# Fitting a nanobody to a Bet v I/major latex protein domain

A lone arginine stands among the acidic side chains of this site, on a Bet v I/major latex protein domain-containing protein from Brassiceae. Beside it lie a hydrophobic helix face and an exposed strand.

Target sequence: MVRATMQSSMVGEIETTIEIKAPAQKYYHMLTGKPKDLPKASPENLQRCDVLEGEPGNVGRIIFWNYVTDGQPKVMEERIEALEPKKNLMVSRVIGGDLMKEFKNFFLTIQATPKQRGPGSFVKCQLKYEKIDKKVADPEDILVLFVNASRDMDEMLSSEF

Starting nanobody: QVQLQESGGGLVQPGGSLRLSCAASGFTIKHLKMSWVRQAPGEGREWVSDIEAGSGETFYADSVKGRFTIARDNVKNTLYLLMDSLKSDDTAVYYCARELEIRRRGTPIPVIHWGQGTQVTVSS

Predicted structure:
């Protein structure tokens, strides 16, 4: 009981959802299949993308990001753990970089869902993690990054002309 | 670092006008809901106006509707509050705010980052 309670208090889960104009499948395809386009769409948030192992769009792919949160440059190495193209869903696990200084078992789930009526989509990012220390703040900055990057992606996807 | 820096406050006579500015750094203001909130001495914070992410749709408290205009300049990454027909009741510290709604284990929680504030005093 006591050990399980301590583990539970350090385990966190936060998420956010935004509306975008682009179709869900276009957002998913860009996110999973063309990750090097993300720095082109959102250079102030995502400075660099390097595919270290595997192919874009494949489970097991390892990507290295140079990103910015709260005005500070940071790095992340992530492995794609699951892809569900029919649901426009990607799960990744952080395996290196600045987040590992504060967290372990850090997972991102990103899913795009078509709106039931009219054009556009909802995109959701859910973070699941374990804090190394109970004083560590929840990673709300990653959700801000997600929102900013996703709205930049939407602008690129929506202005294909 | 994320910073919201307000400026443009001051002393003005009733019926006067002021333009407040909020320079943002560390994020892109068009991608998040931005707000003006004020606090008179000894009172809680009162919502004044907000501008929605993306579309730029604007909303105003009844107490300022028709007199105040919220605007943003996405090139300068700056939020504005244009205040006309000022009244003594408008005297307050005015804060710029950035807001994102998240959910923590299903519970909706606003994540708000506040600026430093700028004093507006309406007095004859």
């Amino acid at each position: 009981m006591v050990r399980a309670t301590m583990q539970s208090s350090m385990v966190g889960e936060i998420e956010t959802t935004i509306e975008i104009k682009a179709p869900a499948q276009k957002y998913y395809h860009m996110l999973t299949g063309k990750p090097k386009d993300l720095p082109k769409a959102s250079p102030e948030n995502l400075q660099r993308c390097d595919v270290l192992e595997g192919e874009p769009g494949n489970v097991g792919r390892i990507i290295f990001w140079n990103y910015v949160t709260d005005g500070q440059p940071k790095v992340m190495e992530e492995r794609i753990e699951a892809l569900e193209p029919k649901k426009n869903l990607m799960v990744s696990r952080v395996i290196g970089g600045d987040l590992m200084k504060e967290f372990k078992n850090f997972f991102l789930t990103i899913q795009a869902t078509p709106k039931q009526r009219g054009p556009g989509s909802f995109v959701k990012c859910q973070l699941k993690y374990e804090k190394i220390d109970k004083k560590v703040a929840d990673p709300e900055d990653i959700l801000v990054l997600f929102v900013n990057a996703s709205r930049d992606m939407d602008e690129m996807l929506s202005s294909e002309f | 670092q994320v910073q919201l820096q307000e400026s443009g406050g001051g002393l003005v006579q009733p019926g006067g006008s002021l333009r407040l500015s909020c320079a943002a750094s560390g994020f892109t203001i068009k991608h998040l809901k931005m707000s003006w909130v004020r606090q008179a001495p000894g009172e809680g914070r009162e919502w004044v106006s907000d501008i929605e992410a993306g579309s730029g749709e604007t909303f105003y408290a009844d107490s300022v509707k028709g007199r105040f205009t919220i605007a943003r300049d996405n090139v300068k990454n700056t939020l504005y509050l244009l205040m006309d027909s000022l009244k003594s009741d408008d005297t307050a510290v005015y804060y710029c705010a950035r807001e994102l709604e998240i959910r923590r284990r299903g519970t909706p929680i606003p994540v708000i980052h506040w600026g430093q504030g700028t004093q507006v005093t309406v007095s004859s």

Every structure and outcome here is computed, with no binding measurements involved. Numbering is sequential along each chain, without an antibody scheme.

In the starting design, the first baseline, CDR1 sets His31 against that arginine, target Arg151. CDR3 follows the strand and covers target Leu143 and Val144 on the helix.

## Gly26 to Ser, Arg98 to Thr, Leu100 to Ile

This mutant ranks far worse and has no reliable pose. In the baseline, binder Arg98 and Leu100 both rest on target Val144, so disturbing that cover may be the cost.

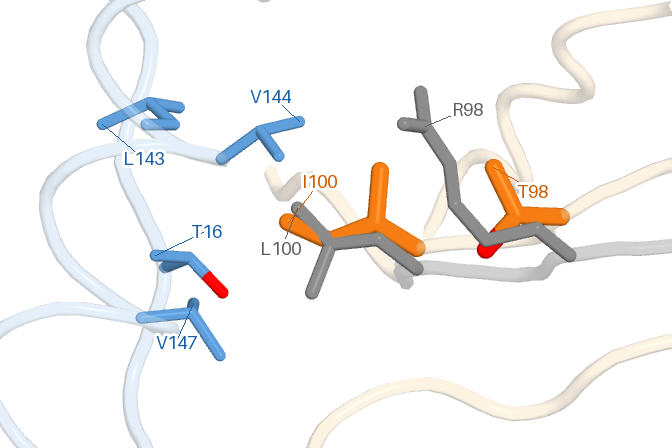
Leu100 to Ile and Arg98 to Thr (old side chains gray, new orange), with target Leu143 and Val144 (blue). In every panel, a dashed line is a polar contact in that particular model; only those that persist from model to model count as bonds in the text.

## Arg98 to Leu, Glu101 to Pro, Ile102 to Pro

Predicted binding is far weaker, and the nanobody cannot be placed with confidence. Baseline Glu101 hydrogen-bonds through its backbone to target Thr16, while Ile102 contacts target Ile14 and Leu143. Prolines, rigid and lacking an amide hydrogen, may distort this stretch, though Arg98 is also gone.

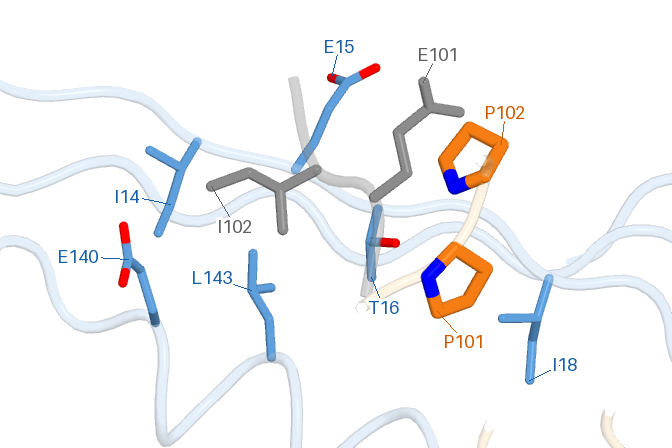
Ile102 to Pro and Glu101 to Pro, overlaid on the baseline pose, near target Ile14, Thr16 and Leu143.

## Lys30 to Ile, Arg98 to Ser

The pair ranks far worse, with an uncertain pose. Isoleucine cannot reproduce the salt bridge from binder Lys30 to target Glu155, and serine probably falls short of target Val144.

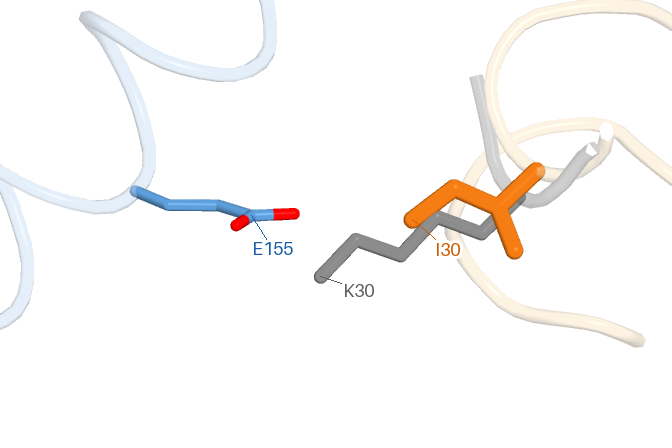
Lys30 to Ile beside target Glu155.

## His31 to Tyr, Leu32 to Phe, Ile112 to Leu

This mutant is predicted to bind more weakly. Tyr31 gains a hydrogen bond to target Glu155 but loses the backbone bond to target Arg151. Phe32 settles on target Val144 and Val147, while binder Leu100 leaves the helix, perhaps offsetting that gain. Binder position 112 remains out of steady contact.

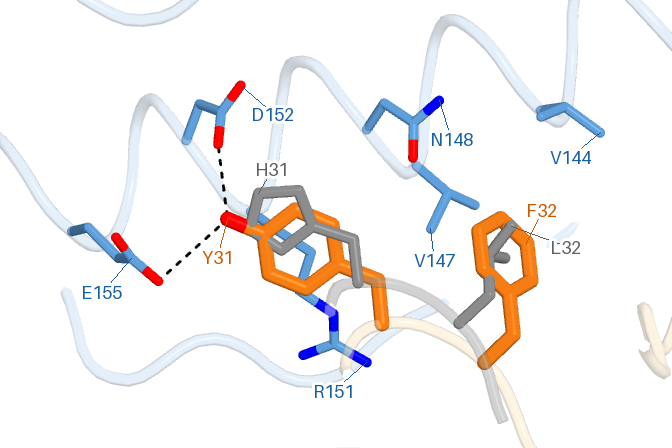
His31 to Tyr and Leu32 to Phe, with target Val144, Val147 and Arg151.

## Phe27 to His, His31 to Tyr, Arg105 to Lys

The combination ranks worse. Tyr31 makes the same exchange of bonds, and Lys105 drops arginine's hydrogen bond to the backbone of target Val11. His27 only grazes the helix, apparently offering little compensation.

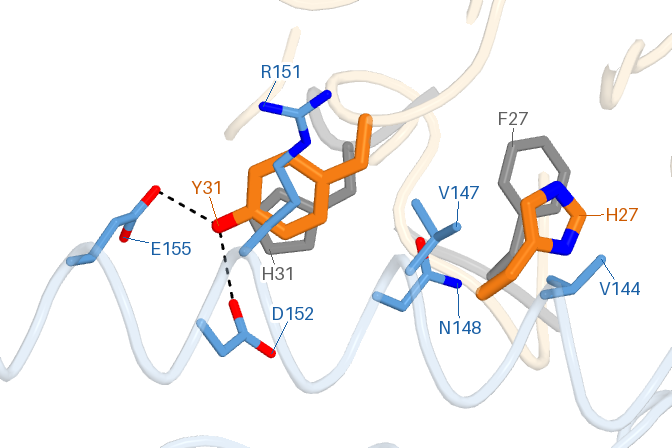
His31 to Tyr and Phe27 to His, with target Asn148, Arg151 and Asp152.

## Leu32 to Phe, Gly54 to Leu, Arg103 to Lys

This mutant ranks better and becomes the baseline. Phe32 lies against target Val144, Val147 and Asn148, which leucine only brushes. In CDR2, Leu54 reaches target Glu19 and Lys21, where glycine offers no side chain. Lys103 keeps the backbone pairing with target Glu15, and binder Arg105 adds a bond to the backbone of target Ser8. Extra buried surface plausibly helps, though no change is isolated.

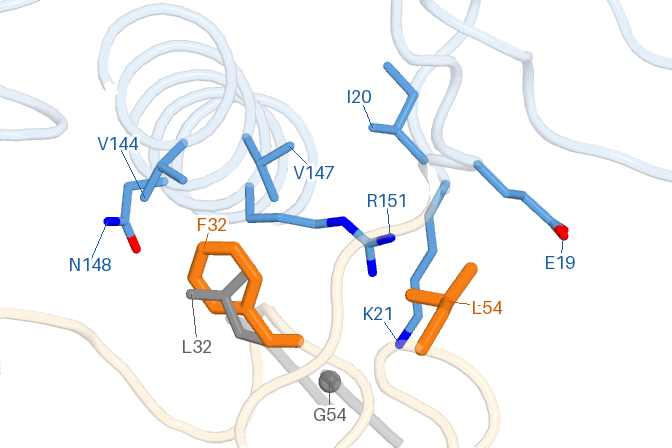
Leu32 to Phe and Gly54 to Leu, with target Glu19, Lys21, Val144 and Val147.

## Thr28 to Leu, Pro110 to Ser

Predicted binding weakens. Leu28 skims target Asn148, as threonine does, and also target Glu44. Binder position 110 has no lasting contact either way, so the contacts leave this result unexplained.

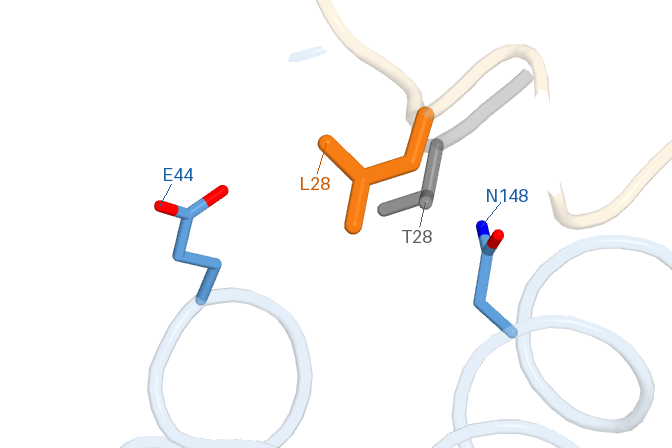
Thr28 to Leu near target Glu44 and Asn148.

## Glu101 to Asp, Arg105 to Asn, Pro110 to Ser

The mutant is predicted to bind more tightly, and all three changes carry forward. Asp101 preserves the backbone bond to target Thr16. Asn105 gives up bonds to target Ser8 and Val11, keeps the backbone pairing with target Glu13, and adds a side-chain bond to that same backbone. A short amide may suit this strand edge. Ser110 stays clear of the target; elsewhere, binder Val2 meets target Asp70 and binder Ile102 leaves target Glu140.

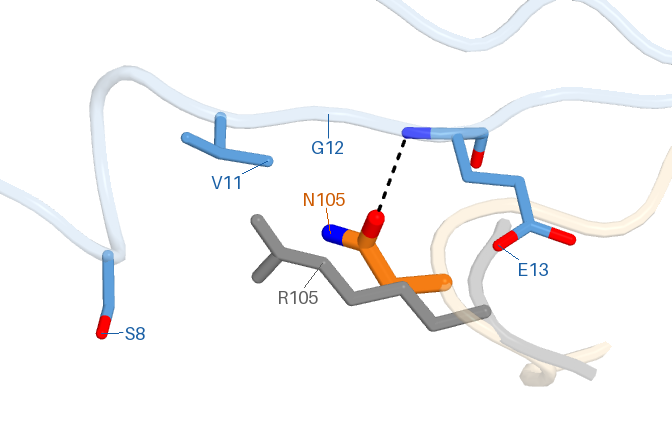
Arg105 to Asn, with target Ser8, Val11 and Glu13.

## Arg98 to Tyr, Asp101 to Arg, Ile102 to Thr

These changes rank far worse. Tyr98 hardly meets target Val144, and the smaller, polar Thr102 loses isoleucine's packing against target Ile14 and Leu143. Arg101 retains its backbone bond, but the nanobody's N-terminus releases target Asp70. Lost hydrophobic contact is a likely contributor.

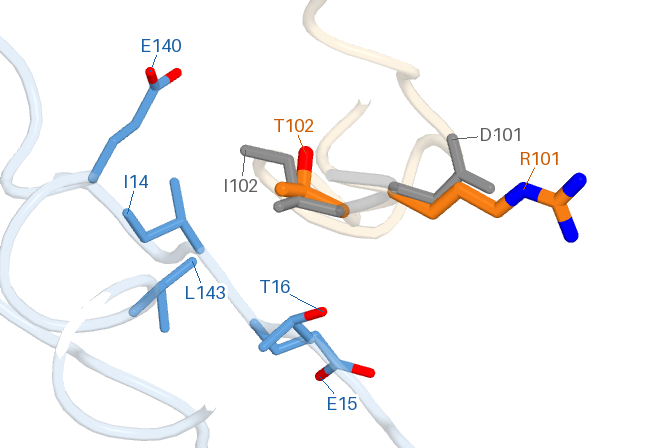
Ile102 to Thr and Asp101 to Arg, with target Ile14, Thr16 and Leu143.

## Thr28 to Leu, Glu99 to Val

The pair ranks better and joins the baseline. Neither new side chain contacts the target steadily, though binder Leu100 gains target Thr16 and binder Val2 loses target Asp70. Removing a negative charge near an acidic site, or subtly reshaping CDR3, might help. Leu28 and Ser110 each now appear in both better and worse mutants, leaving their own effects unclear.

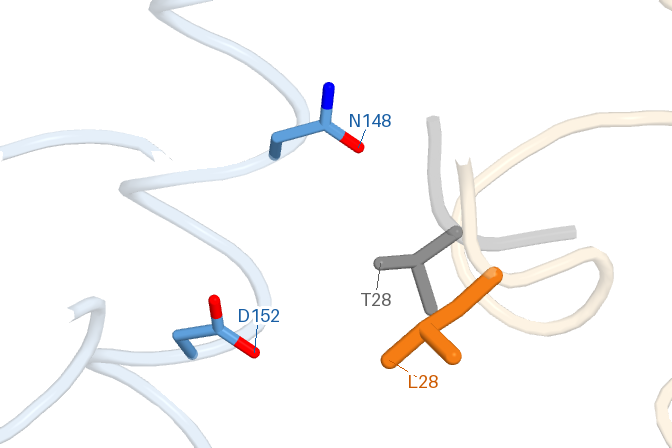
Thr28 to Leu near target Asn148 and Asp152.

## Phe32 to Leu, Leu54 to Ile, Arg104 to Asn

Far weaker binding is predicted. Leu32 loosens contact with the helix, and Ile54 shifts from target Glu19, Ile20 and Lys21 to Arg151. Asn104 still touches target Ile14, but replaces salt bridges to target Asp138 and Glu140 with a hydrogen bond to Asp138. Lost packing and lost charge pairing could both matter.

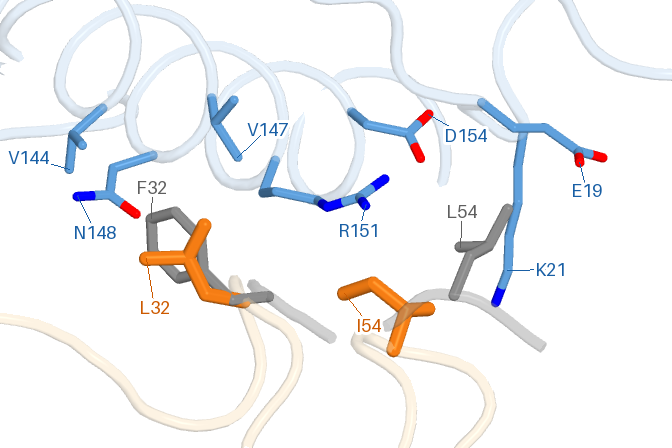
Leu54 to Ile and Phe32 to Leu, with target Glu19, Lys21, Val147 and Arg151.

## Ile109 to Val, Val111 to Leu, Ile112 to Phe

The ranking is essentially unchanged, so the baseline stays. Leu111 leans on target Glu140 just as valine does, and the other two positions make no consistent contact.

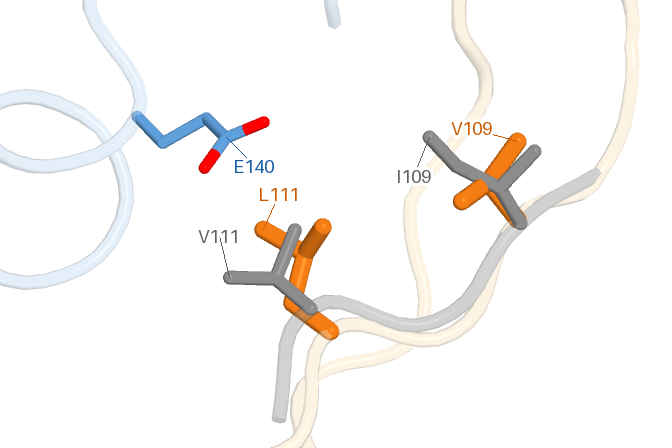
Val111 to Leu and Ile109 to Val, with target Glu140.

## Leu54 to Asn, Asn105 to Met

This mutant ranks worse. Polar Asn54 makes only glancing contact where leucine lies along target Glu19 to Lys21. Met105 keeps the backbone pairing and rests on target Gly12 and Glu13, but lacks asparagine's extra hydrogen bond. The new packing seems insufficient to cover the losses.

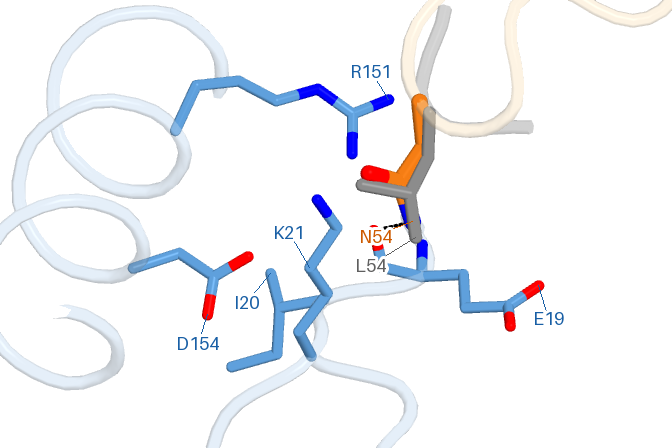
Leu54 to Asn, with target Glu19, Ile20 and Lys21.

## His31 to Tyr, Lys103 to Arg, Asn105 to Gly

Binding is expected to weaken. Tyr31 loses histidine's contacts with target Asn148, though the backbone bond to target Arg151 survives here. Arg103 and Gly105 keep their backbone pairing but shed side-chain contacts with target Glu15 and Glu13. Binder Lys30 also loses its salt bridge, and binder Leu54 leaves target Ile20, so the cost may be spread widely.

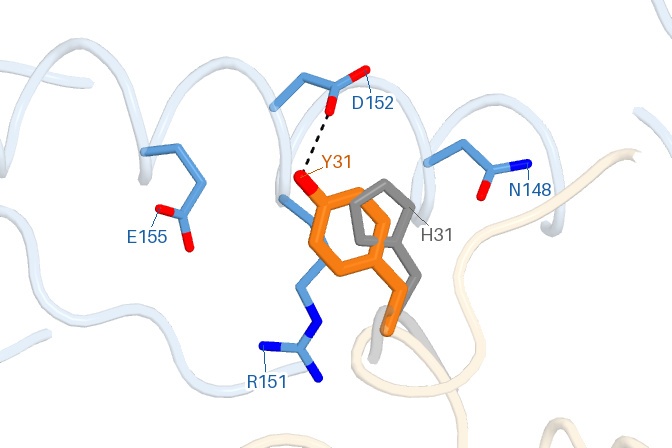
His31 to Tyr, with target Asn148, Arg151, Asp152 and Glu155.

## Arg98 to Trp, Arg104 to Lys, Asn105 to Thr

This CDR3 mutant ranks far worse, and its placement on the target is uncertain. In the baseline, Arg98 covers target Val144, Arg104 forms salt bridges with target Asp138 and Glu140, and Asn105 bonds to the backbone of target Glu13. Tryptophan may be too bulky for its place, while lysine and threonine may not reproduce the polar contacts, but these effects cannot be separated.

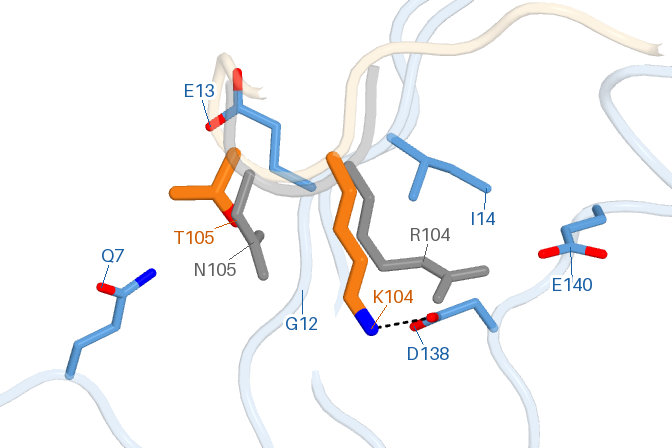
Arg104 to Lys and Asn105 to Thr, with target Glu13, Ile14, Asp138 and Glu140.

## The final design

The best design carries Thr28 to Leu, Leu32 to Phe, Gly54 to Leu, Glu99 to Val, Glu101 to Asp, Arg103 to Lys, Arg105 to Asn and Pro110 to Ser. It ranks far better than the start, with a confidently predicted interface.

Final sequence: QVQLQESGGGLVQPGGSLRLSCAASGFLIKHFKMSWVRQAPGEGREWVSDIEALSGETFYADSVKGRFTIARDNVKNTLYLLMDSLKSDDTAVYYCARVLDIKRNGTPISVIHWGQGTQVTVSS

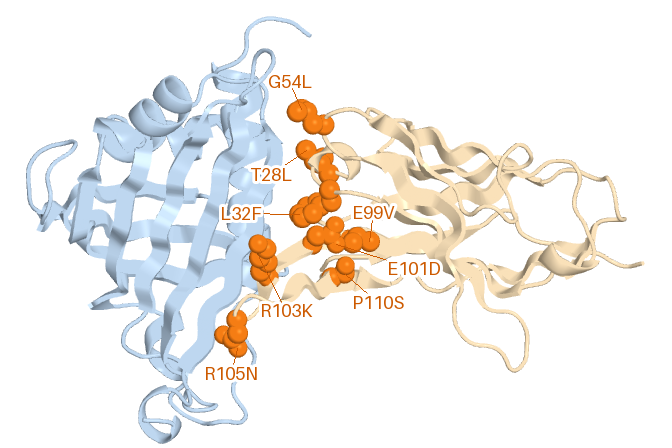
The final complex, target pale blue and binder pale orange, with side chains that differ from the start as orange spheres.

## What this target wants

Along the target strand from Glu13 to Thr16, the predictions favor backbone hydrogen bonds from binder positions 101, 103 and 105, with asparagine adding a side-chain bond at 105. They favor hydrophobic cover from binder Phe32, Leu100 and Ile102 over the helix face, and from Leu54 farther along the strand. Around this core, they favor positive binder Lys30 and Arg104 facing target carboxylates, with His31 hydrogen-bonding beside target Arg151.

The predictions argue against replacing binder Arg98, which covers target Val144: every mutant lacking it ranks far worse. Tyrosine at binder position 31, prolines at 101 and 102, polar replacements at 54 or 102, and replacements for Arg104 also appear only in poorer mutants. Because the changes always come in groups, each single-position preference remains an inference.